User: An exposed tyrosine sits on a strand of this bacterial response regulator, with helices and loops around it. How does the starting nanobody meet it?

Target: MSEKKLVLIVEDEPDVSSFLTILLEDNGFTTDIAGNGREGMEQAAKLHPDLITLDISMPEESGLKMYKLLKENDDLKDIPVAVVTGITPEFKRFIEQHRKLPAPEAYFEKPIDKAEFIDTAKELTGQKS

Starting nanobody: QVQLVESGGGLVQAGGSLRLSCAASGFTDSILIVYWYRQAPGKEREWVAAIILFIDLKRYADSVKGRFTISRDNAKNTVYLQMNSLKPEDTAVYYCNVRGEYNEYGTVQYWGQGTQVTVSA

Structure prediction before any mutation:
């Protein structure tokens, strides 16, 4: 029996996390939500999800801090990360300042294209169908 | 002023190849993301491929994976879509969409006029 892939959604805006939950679950994924980077790190370690969607535009650089911690953690760095962002090229500047961190496995500027997002999630998790 | 020019479309038989170009000019800041979309007659516009330039990340729609390749030439400020093993269902107008950095306030996007690709059976 094929297990559904788990996506951890790290997002502080309930409307955005609800939208992503519905979109992913309608396409055969299970989901969990973390409202900030600290909670996201705890849930990533607990659940070991197949994909993390990470909003880097959360307050106090919470998403950027989580990104760095994920990519520097030997137990978690292999979990694919799809970065989701609102409007600023903030992530571009962050990556330029932290040249040794690996790039994310996906990057989406809001508003996202639903087909692009789902196709990418299926590829990164290995979910077919 | 900002201009996007798609080129490289045409008529080709099934199994053939085409290379599309999206040439961007007039940008004062960095180009961040380039998308390719297509729209067949009577259908919704659909995503085909993307390149996130500052991390060199490339993504493809399932329908084109293994057949299409997106690439760039920073010296010419041009992004390409190499389309191999073309099928009649690839027939569409292909558009590039460019997202550029717009100072500290965010991004701005531009659309090209489109280039027709026709694949005969």
């Amino acid at each position: 029996m094929s297990e559904k892939k788990l996506v951890l959604i790290v997002e502080d805006e309930p409307d955005v996390s609800s939208f992503l939950t519905i979109l992913l679950e309608d396409n055969g994924f299970t989901t969990d939500i973390a409202g900030n980077g600290r909670e996201g790190m705890e849930q990533a370690a607990k659940l070991h999800p197949d994909l993390i969607t990470l909003d880097i535009s959360m307050p106090e650089e919470s998403g950027l801090k989580m990104y760095k911690l994920l990519k520097e953690n030997d137990d978690l760095k292999d979990i694919p990360v799809a970065v989701v962002t609102g409007i600023t090229p903030e992530f571009k500047r962050f990556i330029e300042q932290h040249r040794k961190l690996p790039a994310p496995e996906a990057y989406f500027e809001k508003p996202i294209d639903k087909a692009e997002f789902i196709d990418t999630a299926k590829e990164l998790t290995g979910q077919k169908s | 002023q900002v201009q996007l020019v798609e080129s490289g479309g045409g008529l080709v038989q099934a199994g053939g190849s085409l290379r599309l170009s999206c040439a961007a000019s007039g940008f004062t800041d960095s180009i961040l993301i380039v998308y390719w979309y297509r729209q067949a007659p009577g259908k919704e516009r659909e995503w085909v491929a993307a390149i996130i330039l500052f991390i060199d990340l490339k993504r493809y729609a399932d329908s084109v994976k293994g057949r299409f390749t997106i690439s760039r030439d920073n010296a010419k400020n041009t992004v390409y879509l190499q389309m191999n093993s073309l099928k009649p269902e690839d027939t569409a107008v292909y558009y590039c969409n460019v997202r550029g950095e717009y100072n500290e306030y965010g991004t701005v996007q531009y659309w090209g006029q489109g280039t027709q690709v026709t694949v005969s059976a």

Reply: That tyrosine is the target's Y107, numbering each chain sequentially rather than by an antibody scheme. The binder's I33, I52 and F54 rest against it, while its R59 and K65 pair with target E123 and its R99 with target E109. All structures and binding effects here are computed, with no experimental measurement behind them. Each design is compared with the template, the best sequence up to that point.

User: In the binder's CDR3, Y105 only grazes target I87. What does Y105R do?

Reply: The design is predicted to bind more tightly and becomes the template. R105 forms a salt bridge with target E90, although binder D62 loses a backbone hydrogen bond to target D119. A charge pair probably offers more than the tyrosine's glancing contact.

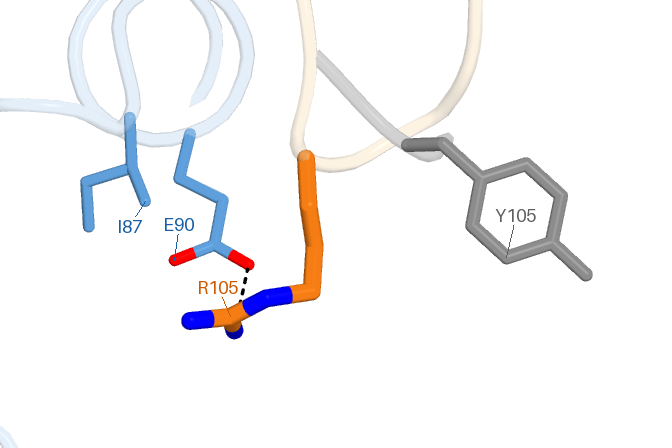
Y105R beside target I87 and E90, with the old side chain gray, the new one orange and target residues blue. These views use one predicted model apiece and draw its polar contacts as dashes; only those that persist from model to model count as bonds in the text.

User: F54 in CDR2 lies against target T88, F91, K92 and Y107. How does F54D fare?

Reply: It is predicted to bind far more weakly, with no reliable placement on the target. Aspartate is short and charged, so it presumably cannot replace a ring among aromatic neighbors, even with a lysine nearby.

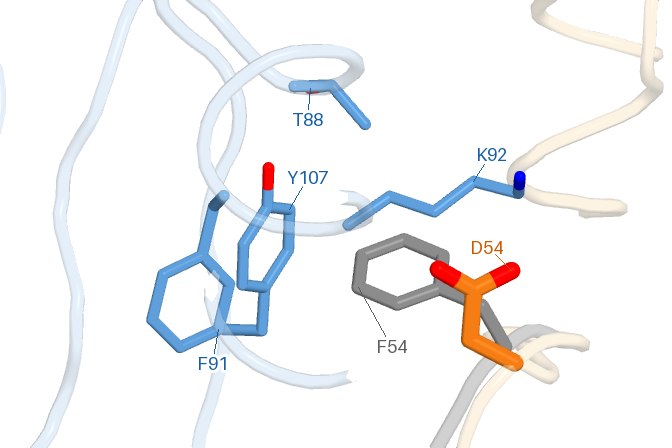
F54D laid onto the template's pose, with target T88, F91, K92 and Y107.

User: The backbone of CDR3's E104 hydrogen-bonds to target R93. What about E104R?

Reply: Predicted binding is about the same, so E104 stays. R104 keeps the bond and leans on R93, bringing like charges together. A backbone contact can survive a side-chain swap, which may explain the tolerance.

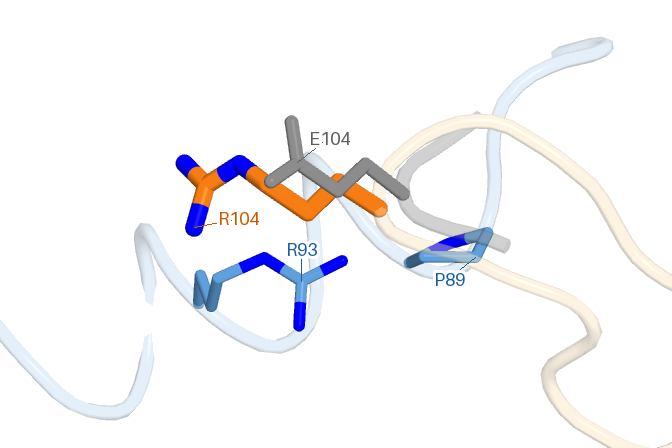
E104R with target P89 and R93.

User: Y35 in CDR1 touches target E116, and F54 has its patch around target F91. What happens with Y35H and F54E together?

Reply: Much weaker binding is predicted, and the complex has no dependable model. The effects cannot be separated, though another acid replacing the ring at 54 is a reasonable suspect.

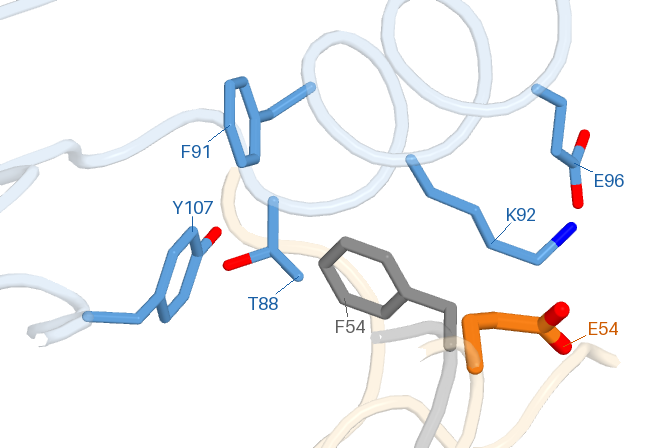
F54E laid onto the template's pose, with target T88, F91, K92, E96 and Y107.

User: R59 in CDR2 makes a salt bridge with target E123. And R59T?

Reply: This design is predicted to bind far more weakly, and its position on the target is uncertain. Threonine gives up both charge and reach, perhaps leaving it too short to make useful replacement contacts.

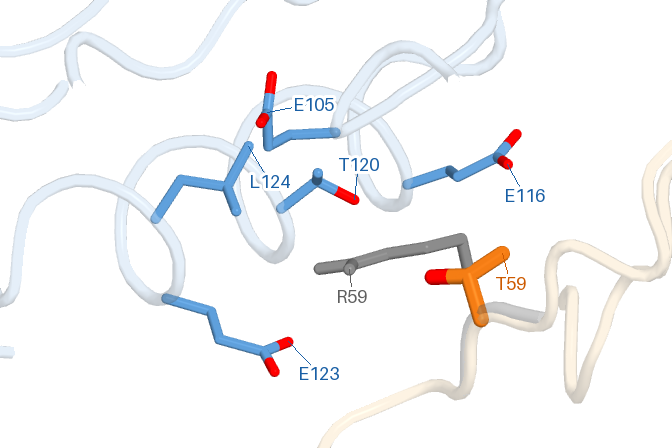
R59T laid onto the template's pose, with target E105, E116, T120, E123 and L124.

User: G106 in CDR3 just brushes target P89. What follows from G106T?

Reply: Predicted binding hardly moves, and the template stands. Threonine brushes P89 just as lightly, so the added atoms seem to contribute little.

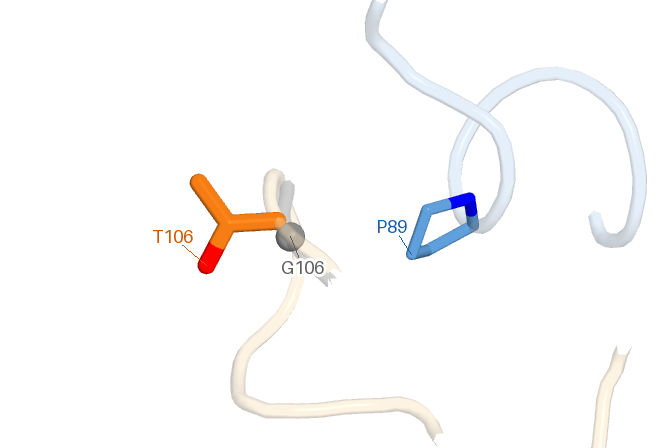
G106T with target P89.

User: I52 in CDR2 rests on target Y107. Does I52L matter?

Reply: The design is predicted to bind more weakly. Leucine still meets Y107, but binder I55 loses target I95, R59 loses its bridge to target E123, and E104 loses its bond to target R93. Moving the side chain's branch point may shift how the whole binder sits.

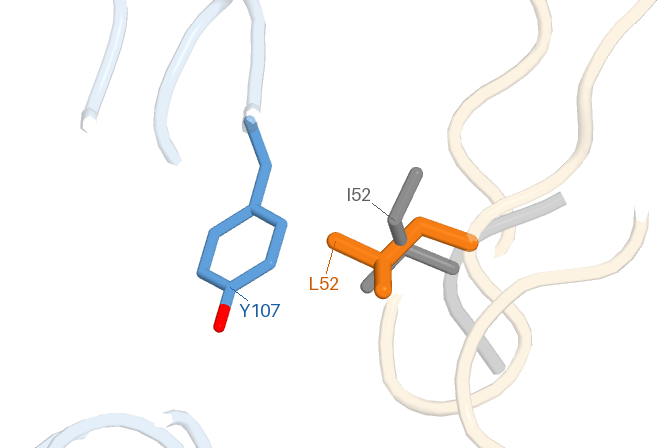
I52L with target Y107.

User: Y35 touches target E116, and CDR2's L57 lies along target E105, A106 and Y107. What of Y35L with L57F?

Reply: The pair is predicted to bind much more weakly, with no trustworthy binding arrangement. Phenylalanine might crowd the target's strand, but neither change is tested alone.

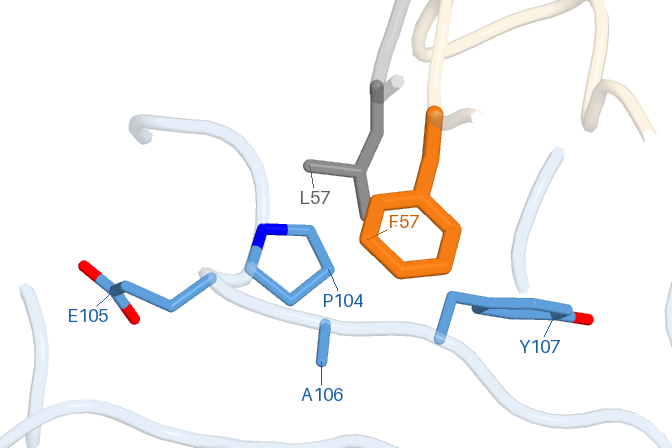
L57F with target P104, E105, A106 and Y107.

User: Back at F54, against target T88, F91, K92 and Y107, what does F54Q give?

Reply: Far weaker binding is predicted, again without a settled pose. Glutamine is neutral, so charge alone cannot account for the results here. Losing the broad nonpolar ring is the likelier problem.

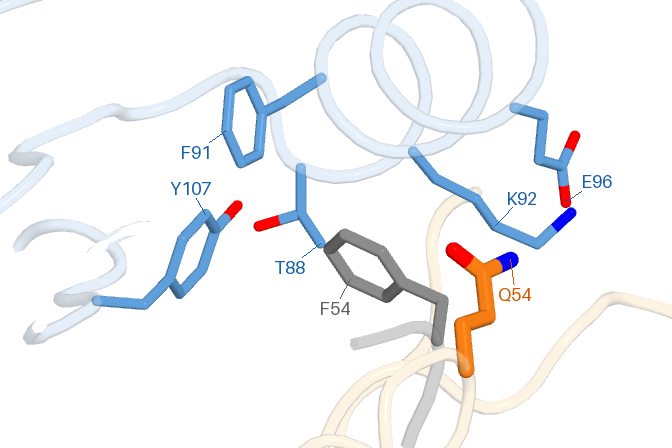
F54Q laid onto the template's pose, with target T88, F91, K92, E96 and Y107.

User: In CDR3, E101 touches target P89 and pairs with target R93, while G106 grazes P89. How do E101L and G106L do?

Reply: Together they are predicted to bind more weakly. L101 keeps P89 but cannot form the salt bridge, and L106 finds no lasting partner. Binder L32, R59 and T107 also lose contacts with target P89, E123 and E109, respectively. The missing charge pair may contribute, though the changes are not separated.

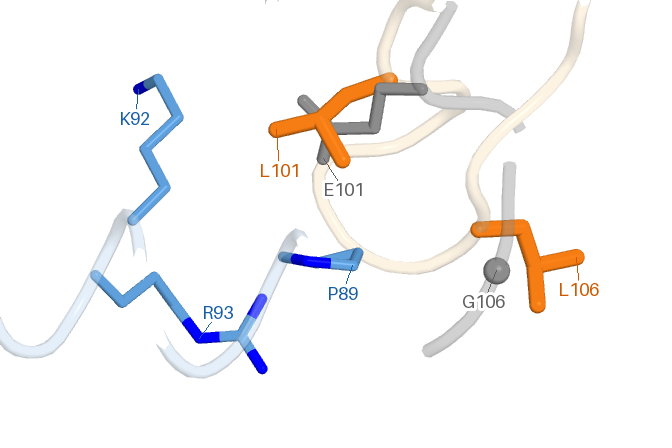
E101L and G106L with target P89, K92 and R93.

User: What if binder R59, with its bridge to target E123, takes the change R59H?

Reply: It is predicted to bind more tightly, and H59 joins R105 in the template. The histidine settles against target A106 and T120, and binder D62 regains its backbone bond to target D119. That salt bridge therefore looks dispensable, provided the replacement fills the space, as a ring apparently can and threonine cannot.

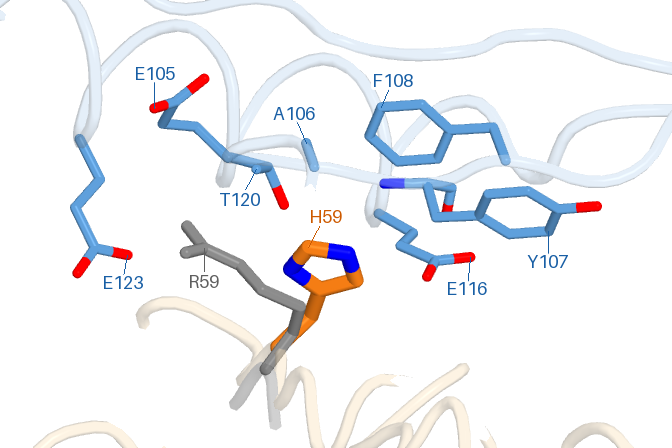
R59H with target E105, A106, Y107, F108, E116, T120 and E123.

User: F54Y adds a hydroxyl to the ring that contacts target T88, F91, K92 and Y107. What is the result?

Reply: The design is predicted to bind far more weakly. Y54 keeps F91 and K92 and hydrogen-bonds to Y107, but loses T88, and binder T107 stops packing against target E109. Binder H59 gains target Y107, F108 and a hydrogen bond to E116. These contacts do not explain so large a drop, though the patch may accommodate a polar group poorly.

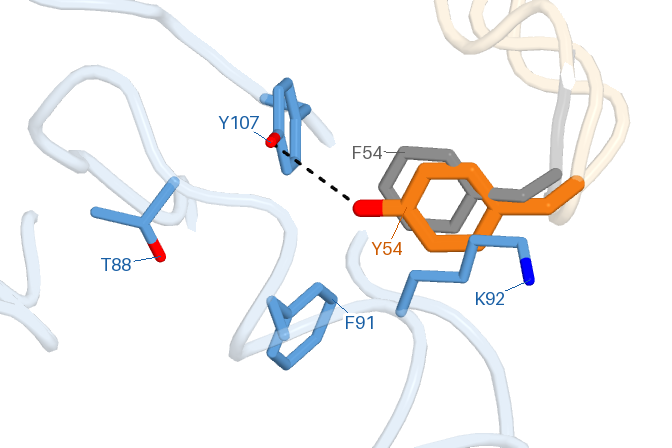
F54Y with target T88, F91, K92 and Y107.

User: L32 in CDR1 covers target T88, P89 and K92, beside F54's patch. What about L32Q with F54Q?

Reply: Predicted binding is much weaker, and no convincing pose emerges. F54Q alone has a similar outcome on the previous template, so this says little about L32Q.

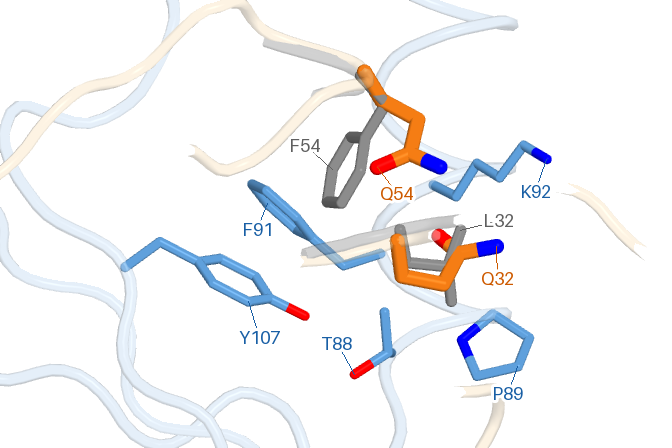
F54Q and L32Q with target T88, P89, F91, K92 and Y107.

User: Y102 in CDR3 has no consistent contact with the target. What does Y102R bring?

Reply: The design is predicted to bind more weakly. R102 reaches target G86 and hydrogen-bonds to the backbone of target K110. Meanwhile binder R99 loses its bridge to target E109, L32 loses target P89, and E104 loses its bond to target R93. The new contacts seem to come at the cost of established ones.

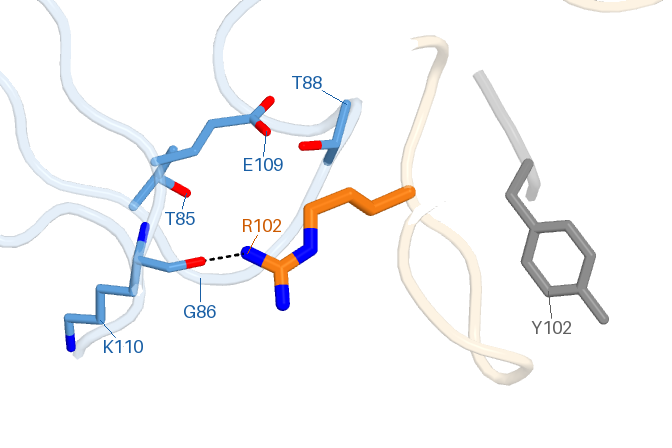
Y102R with the old binder laid onto the new pose, showing target T85, G86, T88, E109 and K110.

User: In CDR1, D29 has no stable target contact, and Y35 now only skims target E116. How do D29S and Y35T fare?

Reply: Tighter binding is predicted, and both enter the template. Neither new residue holds a contact, and binder I33 loses one with target E109. However, binder H59 gains packing on target Y107 and F108 and a hydrogen bond to target E116. A smaller residue at 35 may give the histidine room, but neither change can be credited alone.

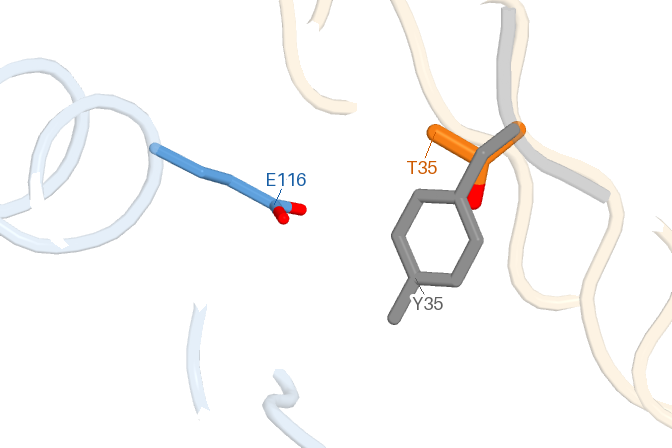
Y35T with target E116.

User: Binder L32 contacts target T88, P89 and K92, and L57 contacts target E105, A106 and Y107. What do L32I and L57I do?

Reply: This design is predicted to bind more weakly. I32 keeps only T88, I57 shifts to target P104 and A106, and binder H59 loses a hydrogen bond to the backbone of target Y107. Binder W47 gains target D119 and I55 gains target Y107, apparently without compensating. Leucine's shape probably fits better at one or both positions.

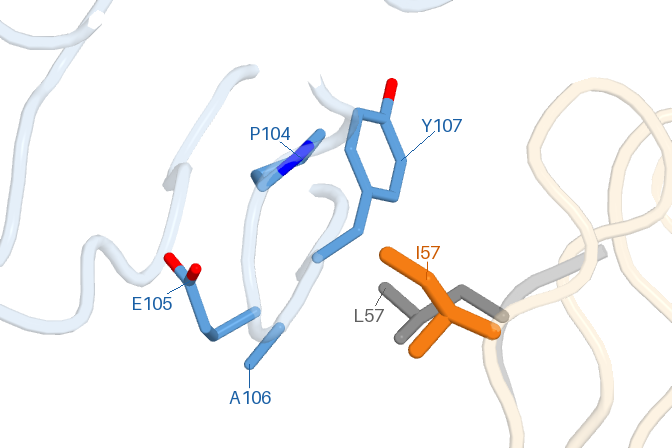
L57I with target P104, E105, A106 and Y107.

User: I33 in CDR1 sits against target Y107. What happens with I33Y?

Reply: It is predicted to bind far more weakly. Y33 hydrogen-bonds to target E116 and no longer packs on Y107, although binder I55 picks up that ring. A polar bond seems a poor exchange for a compact nonpolar fit.

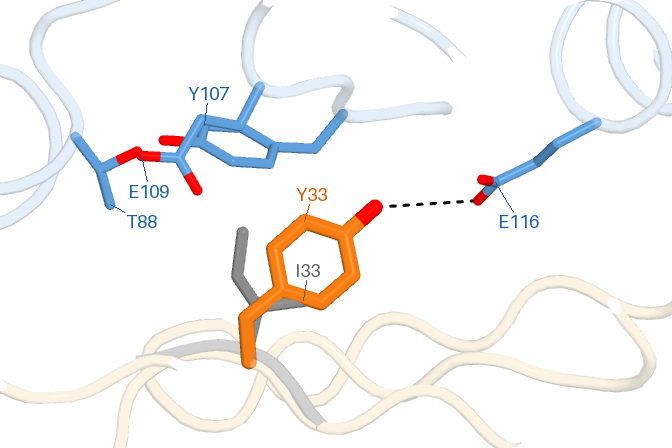
I33Y with target T88, Y107, E109 and E116.

User: Which design comes out best overall?

Reply: The template carrying D29S, Y35T, R59H and Y105R is predicted to bind far more tightly than the start, with a confidently modelled interface. In that model, binder R105 rests on target I87, and the salt bridges from R105 to target E90 and from binder E101 to target R93 are absent, so neither should be taken as fixed.

Best design: QVQLVESGGGLVQAGGSLRLSCAASGFTSSILIVTWYRQAPGKEREWVAAIILFIDLKHYADSVKGRFTISRDNAKNTVYLQMNSLKPEDTAVYYCNVRGEYNERGTVQYWGQGTQVTVSA

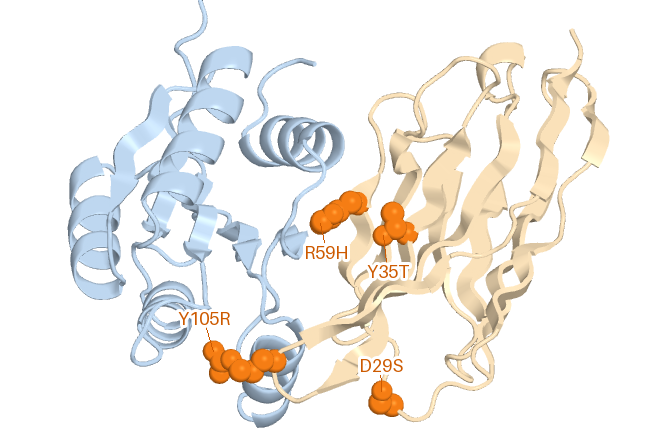
The whole final complex, with the target pale blue, the binder pale orange and side chains that differ from the start as orange spheres.

User: So what does this target want from a binder?

Reply: The predictions favor closely fitted nonpolar side chains over target Y107 and the neighboring T88, P89, F91 and K92. On the binder, that means phenylalanine at 54, isoleucine at 33 and 52, and probably leucine at 32 and 57. They also favor histidine at 59, which in the best design hydrogen-bonds to target E116 and the backbone of target Y107, alongside threonine at 35 and serine at 29, tested only as a pair.

Around this core, arginine is preferred to tyrosine at binder position 105, and binder R99 and K65 keep salt bridges to target E109 and E123. Binder positions 104 and 106 tolerate arginine and threonine, respectively. The predictions argue against polar or charged groups at 54, even an added hydroxyl, and against tyrosine at 33, threonine at 59, and new contacts that displace existing ones, as with arginine at 102.